The target is a Knr4/Smi1-like domain-containing protein from Streptomyces.

Target sequence: MWIERIAEATHWEPLRLDIPWNSVEEDLGTPLPEDYKKLAETFGKGEFSEFLRVFTVDATRQFDLVRIWKKFLDGGPESGPDPAFKPYRMYRPGQRGLIPWAFGEMKCSYFWLASADEDPASWPIVTQGDPYPWHEVNMSTSEFVCRVLTDPDFEPFSIARLFPEPDFYPMD

Starting minibinder: SRLESLQEQLRETKRAYDAYLKETAPGDDVIMKRFADPKKDPRRRELIERYYFLREQILEEVDSQ

Backbone model:
């Protein structure tokens, strides 16, 4: 539903990429949201409306979800909230926390507030853009992406009013 | 048009920001640089402020149509 709307809005012919999610989820210690995985399989690596990049499995490593998560985890404190993401912690198996899944605009970041003990479909989306406060949104990943790109009234960091004609530019 | 001009300025600012991050990121880790504290980086903060200023100008222009 939402993914089809994103593909229509961006004039994108859906792909059917074969992404090794079992390996990704084993590294994280949790399944990921099914709609996020479908979004990644449909579009692959690229940029929505010049500003939104969803992390995937990326051979170049710059936008590889697991690599980015490990870098944040390794750069943070062993205990307590991470100063860069206060008041949140980074996700670990056994610790509710942030998994990064996209970035956009200059300093806008998109996370799930994840727990391995919860259904990934229930994870809130957590986002921050400097100088704005953190937003927690109970919404699916695919709905969130669709609304960020296409809904001019969507409050957290919508780019639909800035660029009313969404597109997707694939990247190698 | 004015809207198209503002959008191009926004894109130019984003390109300058991306180039600055690429030029200055330790170990070429642009993603980690994006999450560093901008208070210690006046050029990065200037680019962020310019971006959001242009964003507000675009929103005003859109709302006036």
């Amino acid at each position: 539903m939402w993914i089809e709307r994103i593909a229509e809005a961006t004039h994108w012919e859906p792909l059917r990429l074969d992404i090794p999610w079992n390996s990704v989820e084993e590294d994280l210690g949790t399944p990921l949201p099914e709609d996020y995985k479908k979004l990644a399989e449909t579009f692959g690596k690229g940029e929505f409306s010049e500003f939104l990049r969803v992390f995937t499995v990326d051979a170049t490593r710059q936008f590889d979800l697991v690599r980015i998560w490990k870098k944040f985890l390794d750069g943070g404190p062993e205990s307590g909230p991470d100063p860069a993401f206060k008041p949140y912690r980074m996700y670990r198996p056994g610790q509710r926390g942030l998994i990064p899944w996209a970035f956009g605009e200059m300093k806008c970041s998109y996370f799930w507030l994840a727990s391995a003990d919860e259904d990934p479909a229930s994870w809130p989306i957590v986002t921050q853009g400097d100088p704005y406060p953190w937003h927690e949104v109970n919404m699916s990943t695919s709905e969130f992406v669709c609304r960020v790109l296409t809904d001019p009234d969507f409050e957290p960091f919508s780019i639909a009013r800035l660029f009313p004609e969404p597109d997707f530019y694939p990247m190698d | 048009s004015r809207l198209e001009s503002l959008q191009e300025q926004l894109r130019e600012t984003k390109r300058a920001y991306d180039a600055y991050l690429k030029e200055t990121a330790p170990g070429d880790d642009v993603i980690m640089k994006r999450f560093a504290d901008p208070k210690k980086d006046p050029r990065r903060r200037e680019l962020i402020e310019r971006y959001y200023f242009l964003r507000e100008q675009i929103l005003e222009e859109v709302d006036s149509q």

All structures and binding outcomes here are a model's predictions, not measurements.

The first variant was L10V/R34Y. In the binder's helix 1, L10 grazed the target's F163, while R34 in helix 2 lay against F103 and hydrogen-bonded to the backbone of E105 and M106. Predicted binding was essentially unchanged, so the starting design stayed. Y34 covered the target's F103, M106 and K107 and made backbone hydrogen bonds of its own, suggesting that a ring could stand in for arginine.

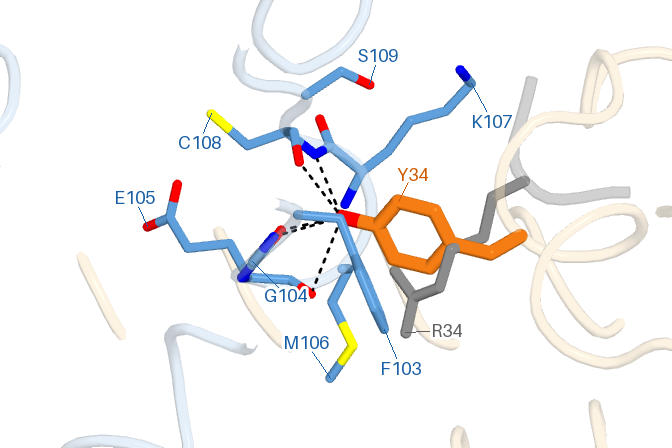
R34Y beside target residues F103 through S109, with the old side chain gray, the new one orange and the target's residues blue. The close-ups each come from a single predicted structure, whose polar contacts are dashed; some don't hold up in repeat predictions, and the text doesn't count them.

R11L/Y17L/Y51F altered three contacts: in helix 1, R11's salt bridge to the target's E50 and Y17's hold on M106, and in helix 3, Y51's hydrogen bond to the target's E105. The variant was level by the score and was not kept. The replacements still touched the target's E50 and M106, so the lost polar bonds were perhaps dispensable, or offset by new contacts.

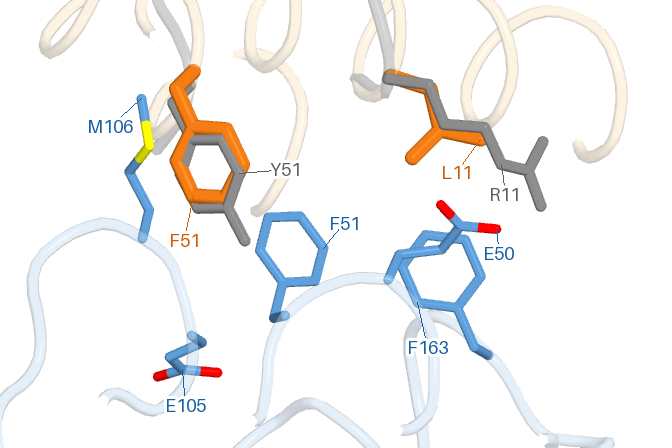
Y51F and R11L near the target's E50, F51, E105, M106 and F163.

D29S removed a helix 2 charge that paired with the target's R67 and K71. It was computed to be neutral and was set aside. Serine only brushed K71, but the binder's neighboring D28 took over the bridge to R67, which may have compensated.

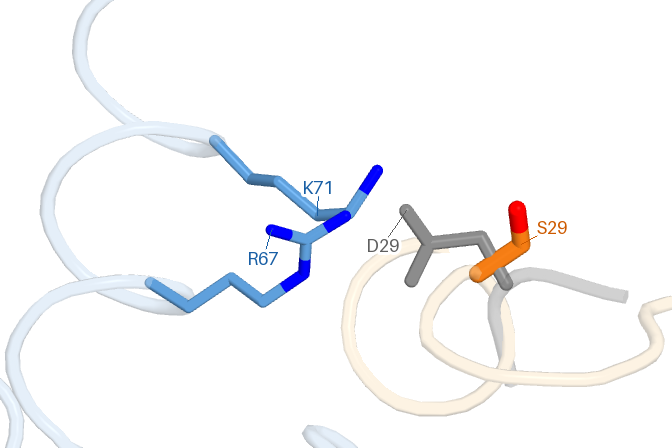
D29S beside the target's R67 and K71.

Y52F took the hydroxyl off a helix 3 tyrosine that skimmed the target's E105, K107 and D130. The mutation was predicted to boost binding and was carried forward. F52 settled against the target's M106, D130, P131 and Y132. Burying a hydroxyl without a partner is costly, so the plain ring probably suited this patch better.

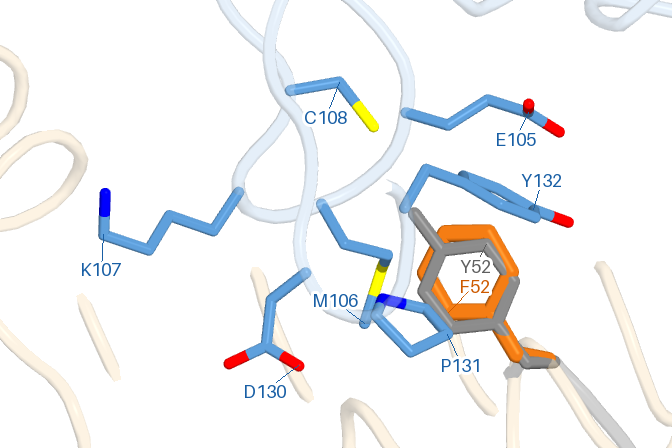
Y52F among the target's M106, K107, D130, P131 and Y132.

Next came Q7R/R34F. In the best design so far, Q7 in helix 1 scarcely reached the target's L162, while R34 rested on F103 and M106 and bonded to the nearby backbone. Superior by the score, the pair was adopted. R7 hydrogen-bonded to the backbone of the target's R161 and L162 and leaned on P164, and F34 spread over F103, E105, M106 and K107. Arginine's reach or the ring's broad face could account for the gain, but neither was tested alone.

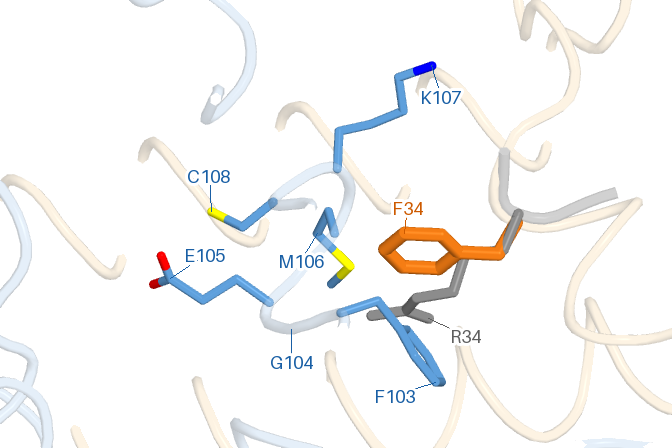
R34F against target residues F103 through C108.

In F35Y/A36D/Y51K, helix 2's F35 had been nestled against the target's F72, F103 and S109, the loop residue A36 had grazed K107, and Y51 had held E105 and M106. This variant was computed to be strongly unfavorable and was dropped. The binder shifted, with Y35 turning to the target's G75 and D82, D36 finding no steady partner, and K51 bridging to E105. Added polarity at hydrophobic contacts may have cost more than the new bonds returned.

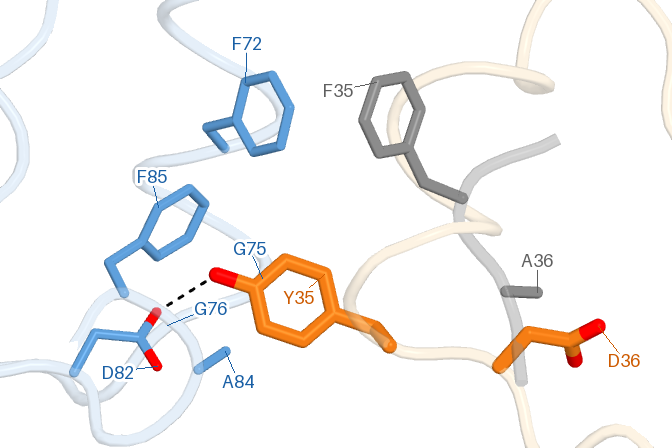
F35Y and A36D near the target's F72, G75 and D82, with the old binder laid onto the new pose.

R15N/I58F/D63Q changed helix 1's R15, loosely touching the target's E50, and two helix 3 residues: I58, on the target's L162, and D63, salt-bridged to R161. The trio was predicted to diminish binding and was discarded. F58 still met L162, but N15 and Q63 had no lasting contacts, and the binder's R7 and L10 lost some of theirs. The bulkier ring may have nudged helix 1 away, though the mutations cannot be separated.

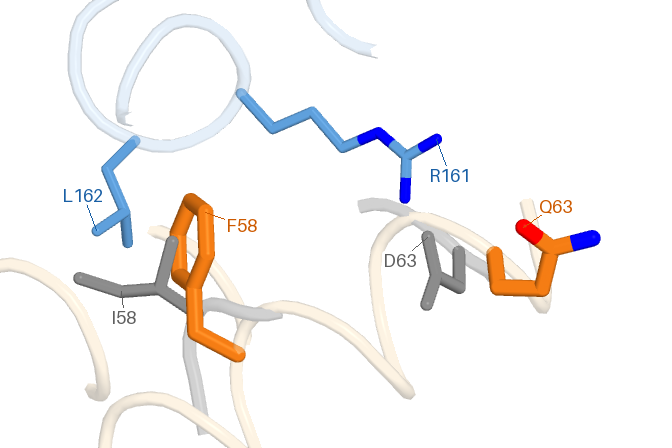
I58F and D63Q beside the target's R161 and L162.

R7F/T13L/Y51K replaced the arginine bonded to the target's backbone, a helix 1 threonine at the edge of the target's M106, and the tyrosine on E105 and M106. It was far inferior by the score and went no further. F7 touched the target's L162 but could not supply arginine's hydrogen bonds, while L13 and K51 both met M106. Both variants with K51 had fared badly, which cast suspicion on that lysine without proving it responsible.

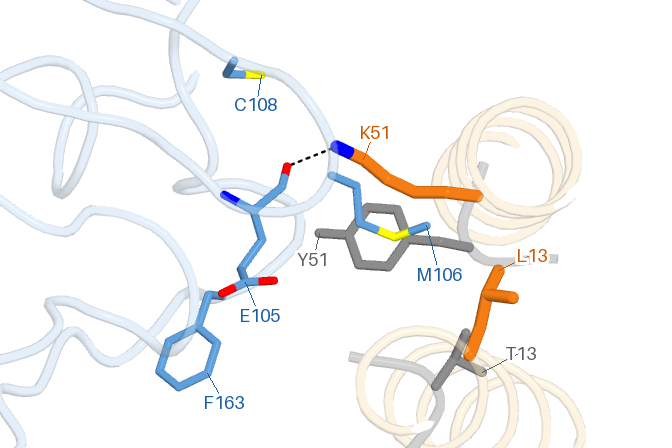
Y51K and T13L near the target's E105, M106, C108 and F163.

I48F/Y51M/E56D lay entirely in helix 3. I48 had rested on the target's M106 and Y51 on E105 and M106, while E56 had no consistent partner. The combination was computed to be favorable and became the best design so far. The pose shifted, F48 lay along the target's K107, and M51 kept both of the tyrosine's neighbors without its hydrogen bond. D56 stayed unengaged. Flexible, uncharged methionine may have eased the rearrangement, but the credit belongs to the set.

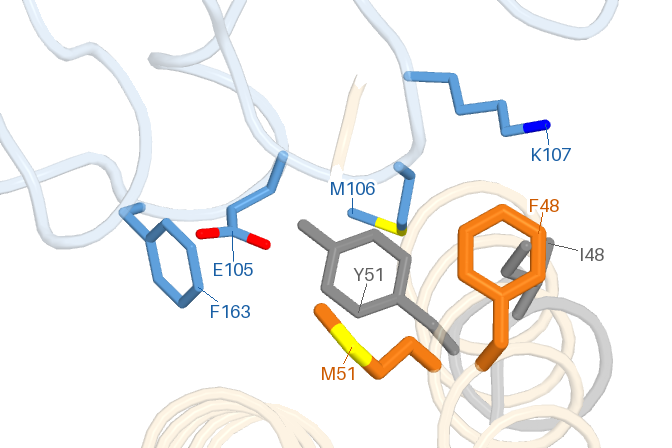
Y51M and I48F with the target's E105, M106, K107 and F163.

K33F/A36G/R43K followed. K33 in helix 2 touched the target's F103 and paired with E105, although it sat near the like-charged R53. A36 brushed the target's K107, and helix 3's R43 made no stable contact. Predicted binding diminished, and the variant was rejected. F33 lay on the target's F103 and K107, while G36 and K43 held nothing steadily. Losing the bridge to E105 is one plausible cause.

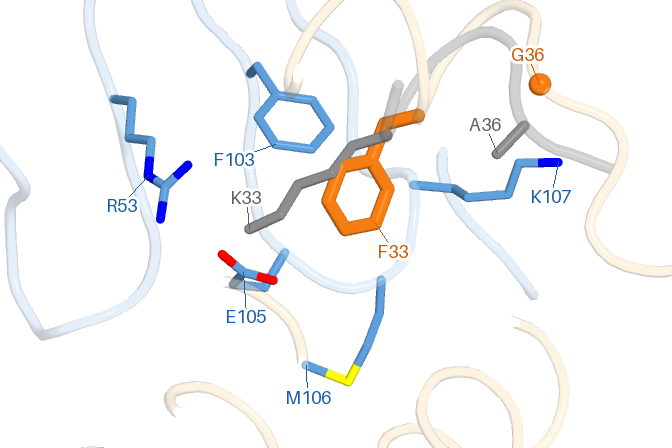
K33F and A36G near the target's R53, F103, E105 and K107.

D29S was then tried in the shifted pose, where the aspartate paired with the target's R53. The score hardly moved, and D29 stayed. Serine hydrogen-bonded to the target's Q62 while the binder's D28 found the target's R61, apparently another even trade.

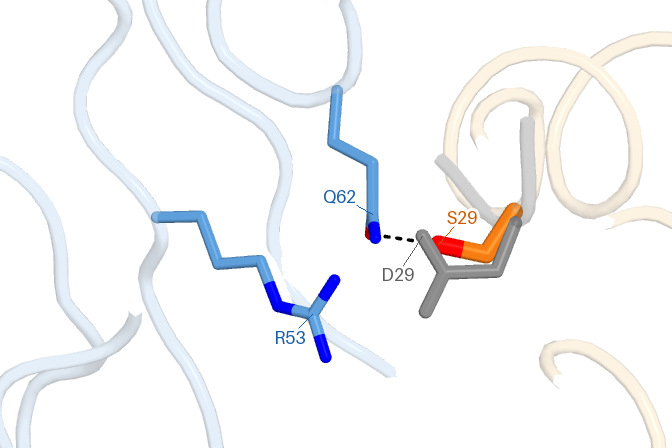
D29S with the target's R53 and Q62.

G27E added a side chain to the loop before helix 2, which skimmed the target's T60, R61 and Q62. The computed effect was negligible, so glycine remained. E27 formed backbone hydrogen bonds with the target's Q62 and R67, perhaps balanced by a lost salt bridge between the binder's R55 and the target's D130.

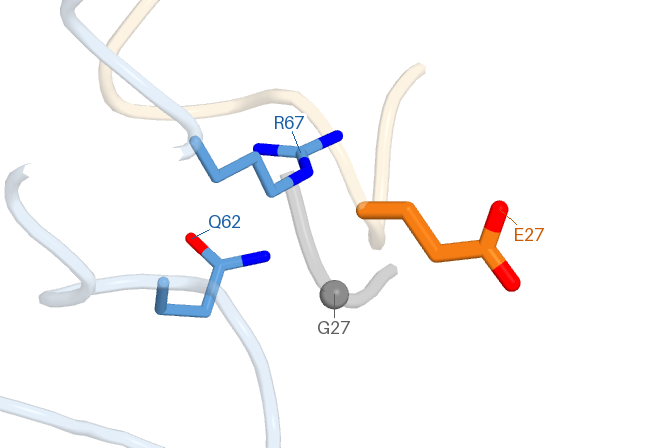
G27E next to the target's Q62 and R67.

F52M exchanged the ring lying on the target's M106 and D130 for a flexible chain. It tied with the best design so far by the score and was not retained. M52 kept the M106 contact, hinting that nonpolar character mattered more here than aromaticity.

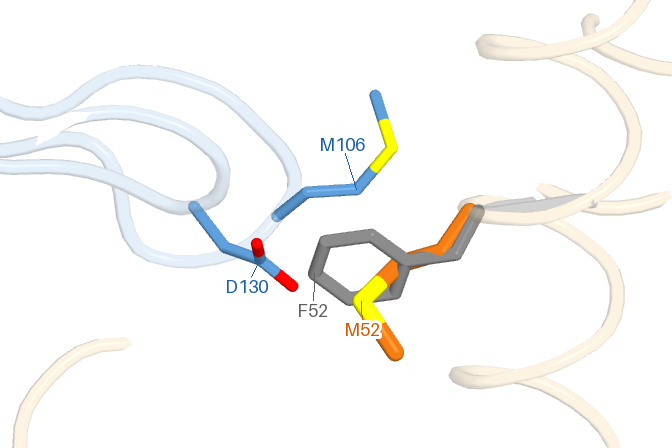
F52M beside the target's M106 and D130.

I31V trimmed one carbon from a helix 2 residue pressed against the target's I68 and K71. It was predicted to diminish binding sharply, so isoleucine stayed. V31 touched the target's F55, F63, I68 and F103, and nearby salt bridges were reshuffled. Helix 2 may have seated differently, but these contacts do not explain so large a loss.

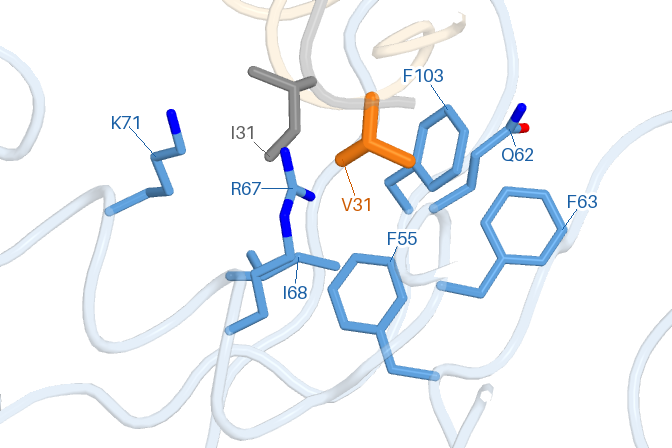
I31V among the target's F55, F63, I68, K71 and F103.

A36G, this time alone, removed the loop methyl group that grazed the target's K107. It was superior by the score and was carried forward. G36 made a backbone hydrogen bond to K107, and the binder's D29 and V30 gained others to the target's Q62. Glycine's freedom probably let the loop and helix 2 settle. That implicates K33F, R43K or both in the earlier setback, where G36 made no such bond.

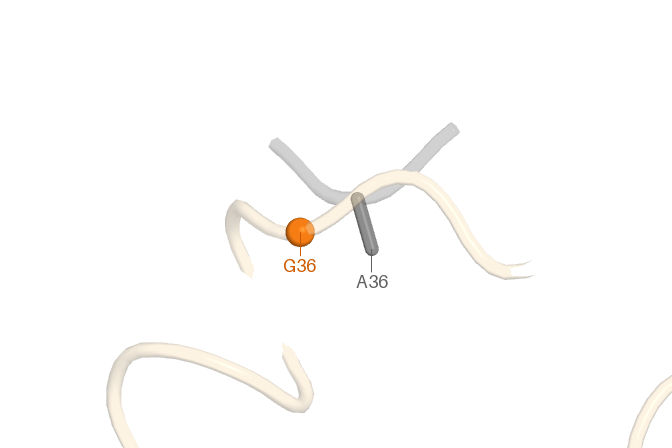
A36G, with no target residue close enough to be drawn.

D63P put proline near the end of helix 3, replacing the partner of the target's R161. Predicted binding held steady, and the mutation was left out. P63 hardly reached R161, but the binder's L59 and V62 made backbone hydrogen bonds to it, possibly making up for the salt bridge.

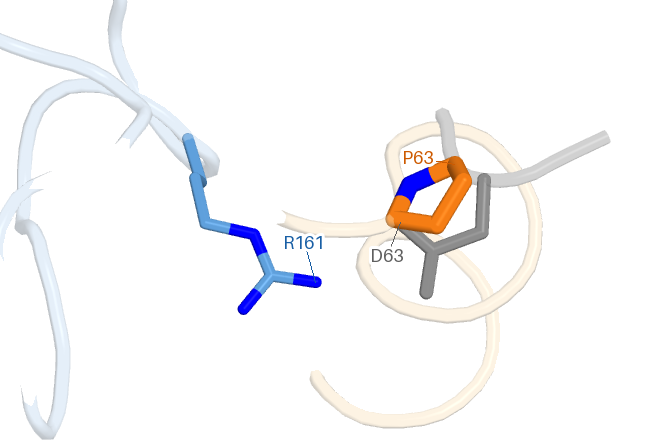
D63P beside the target's R161.

L10E placed a charge where helix 1's leucine lay against the target's F163. The mutation was computed to be highly unfavorable and was dropped. E10 sat near the target's E50, and the binder's R7 lost contacts with R161, L162 and P164. Charge repulsion and lost hydrophobic contact are likely causes, consistent with valine having been tolerated here alongside R34Y.

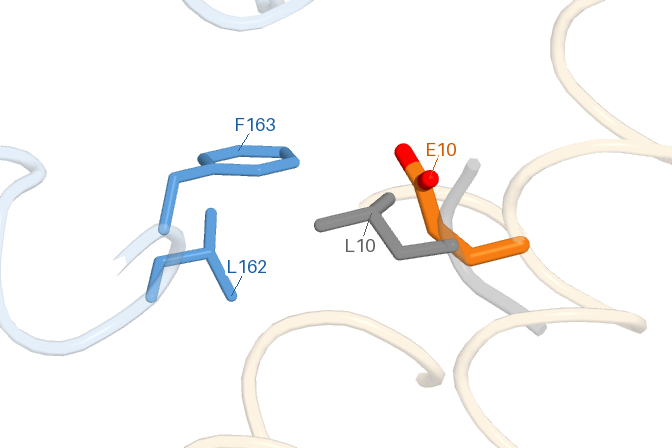
L10E near the target's L162 and F163.

The best design overall carried Q7R/R34F/A36G/I48F/Y51M/Y52F/E56D. It was far superior to the start by the score, with a confidently predicted interface.

Final sequence: SRLESLREQLRETKRAYDAYLKETAPGDDVIMKFFGDPKKDPRRRELFERMFFLRDQILEEVDSQ

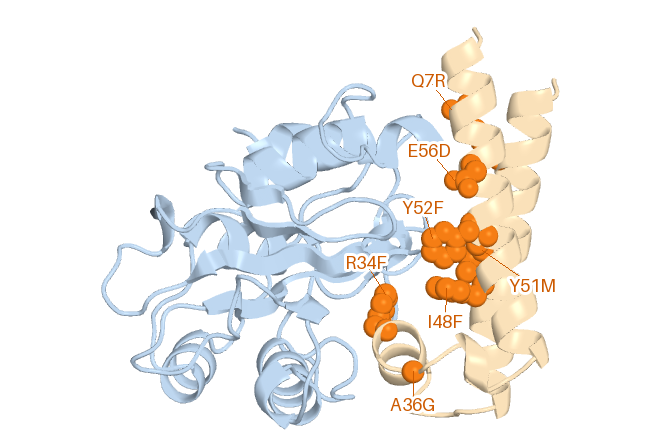
The final complex, with the target pale blue, the binder pale orange and side chains that differ from the start as orange spheres.

Against this target, the predictions favor a hydrophobic center with polar contacts around it. In helix 2, that means isoleucine at 31 against the target's Q62, R67 and K71, and phenylalanines at 34 and 35 over F103, with F35 also covering I68 and F72. In helix 3, it means nonpolar side chains at 48, 51 and 52 around the target's M106 and K107, with the binder's I58 and L59 on L162. Y52F and the flexible loop mutation A36G were the only gains isolated as single changes.

Helix 1 did best in the predictions with arginine at 7, reaching the target's backbone at R161 and L162, and a hydrophobic residue at 10 on F163. The salt bridges from binder positions 11, 29 and 63 looked replaceable, whereas K33's bridge to the target's E105 may be worth keeping. The predictions argue against an acid at 10 or valine at 31 and, less certainly because they came with other mutations, against lysine at 51 or added polarity at 35 and 36.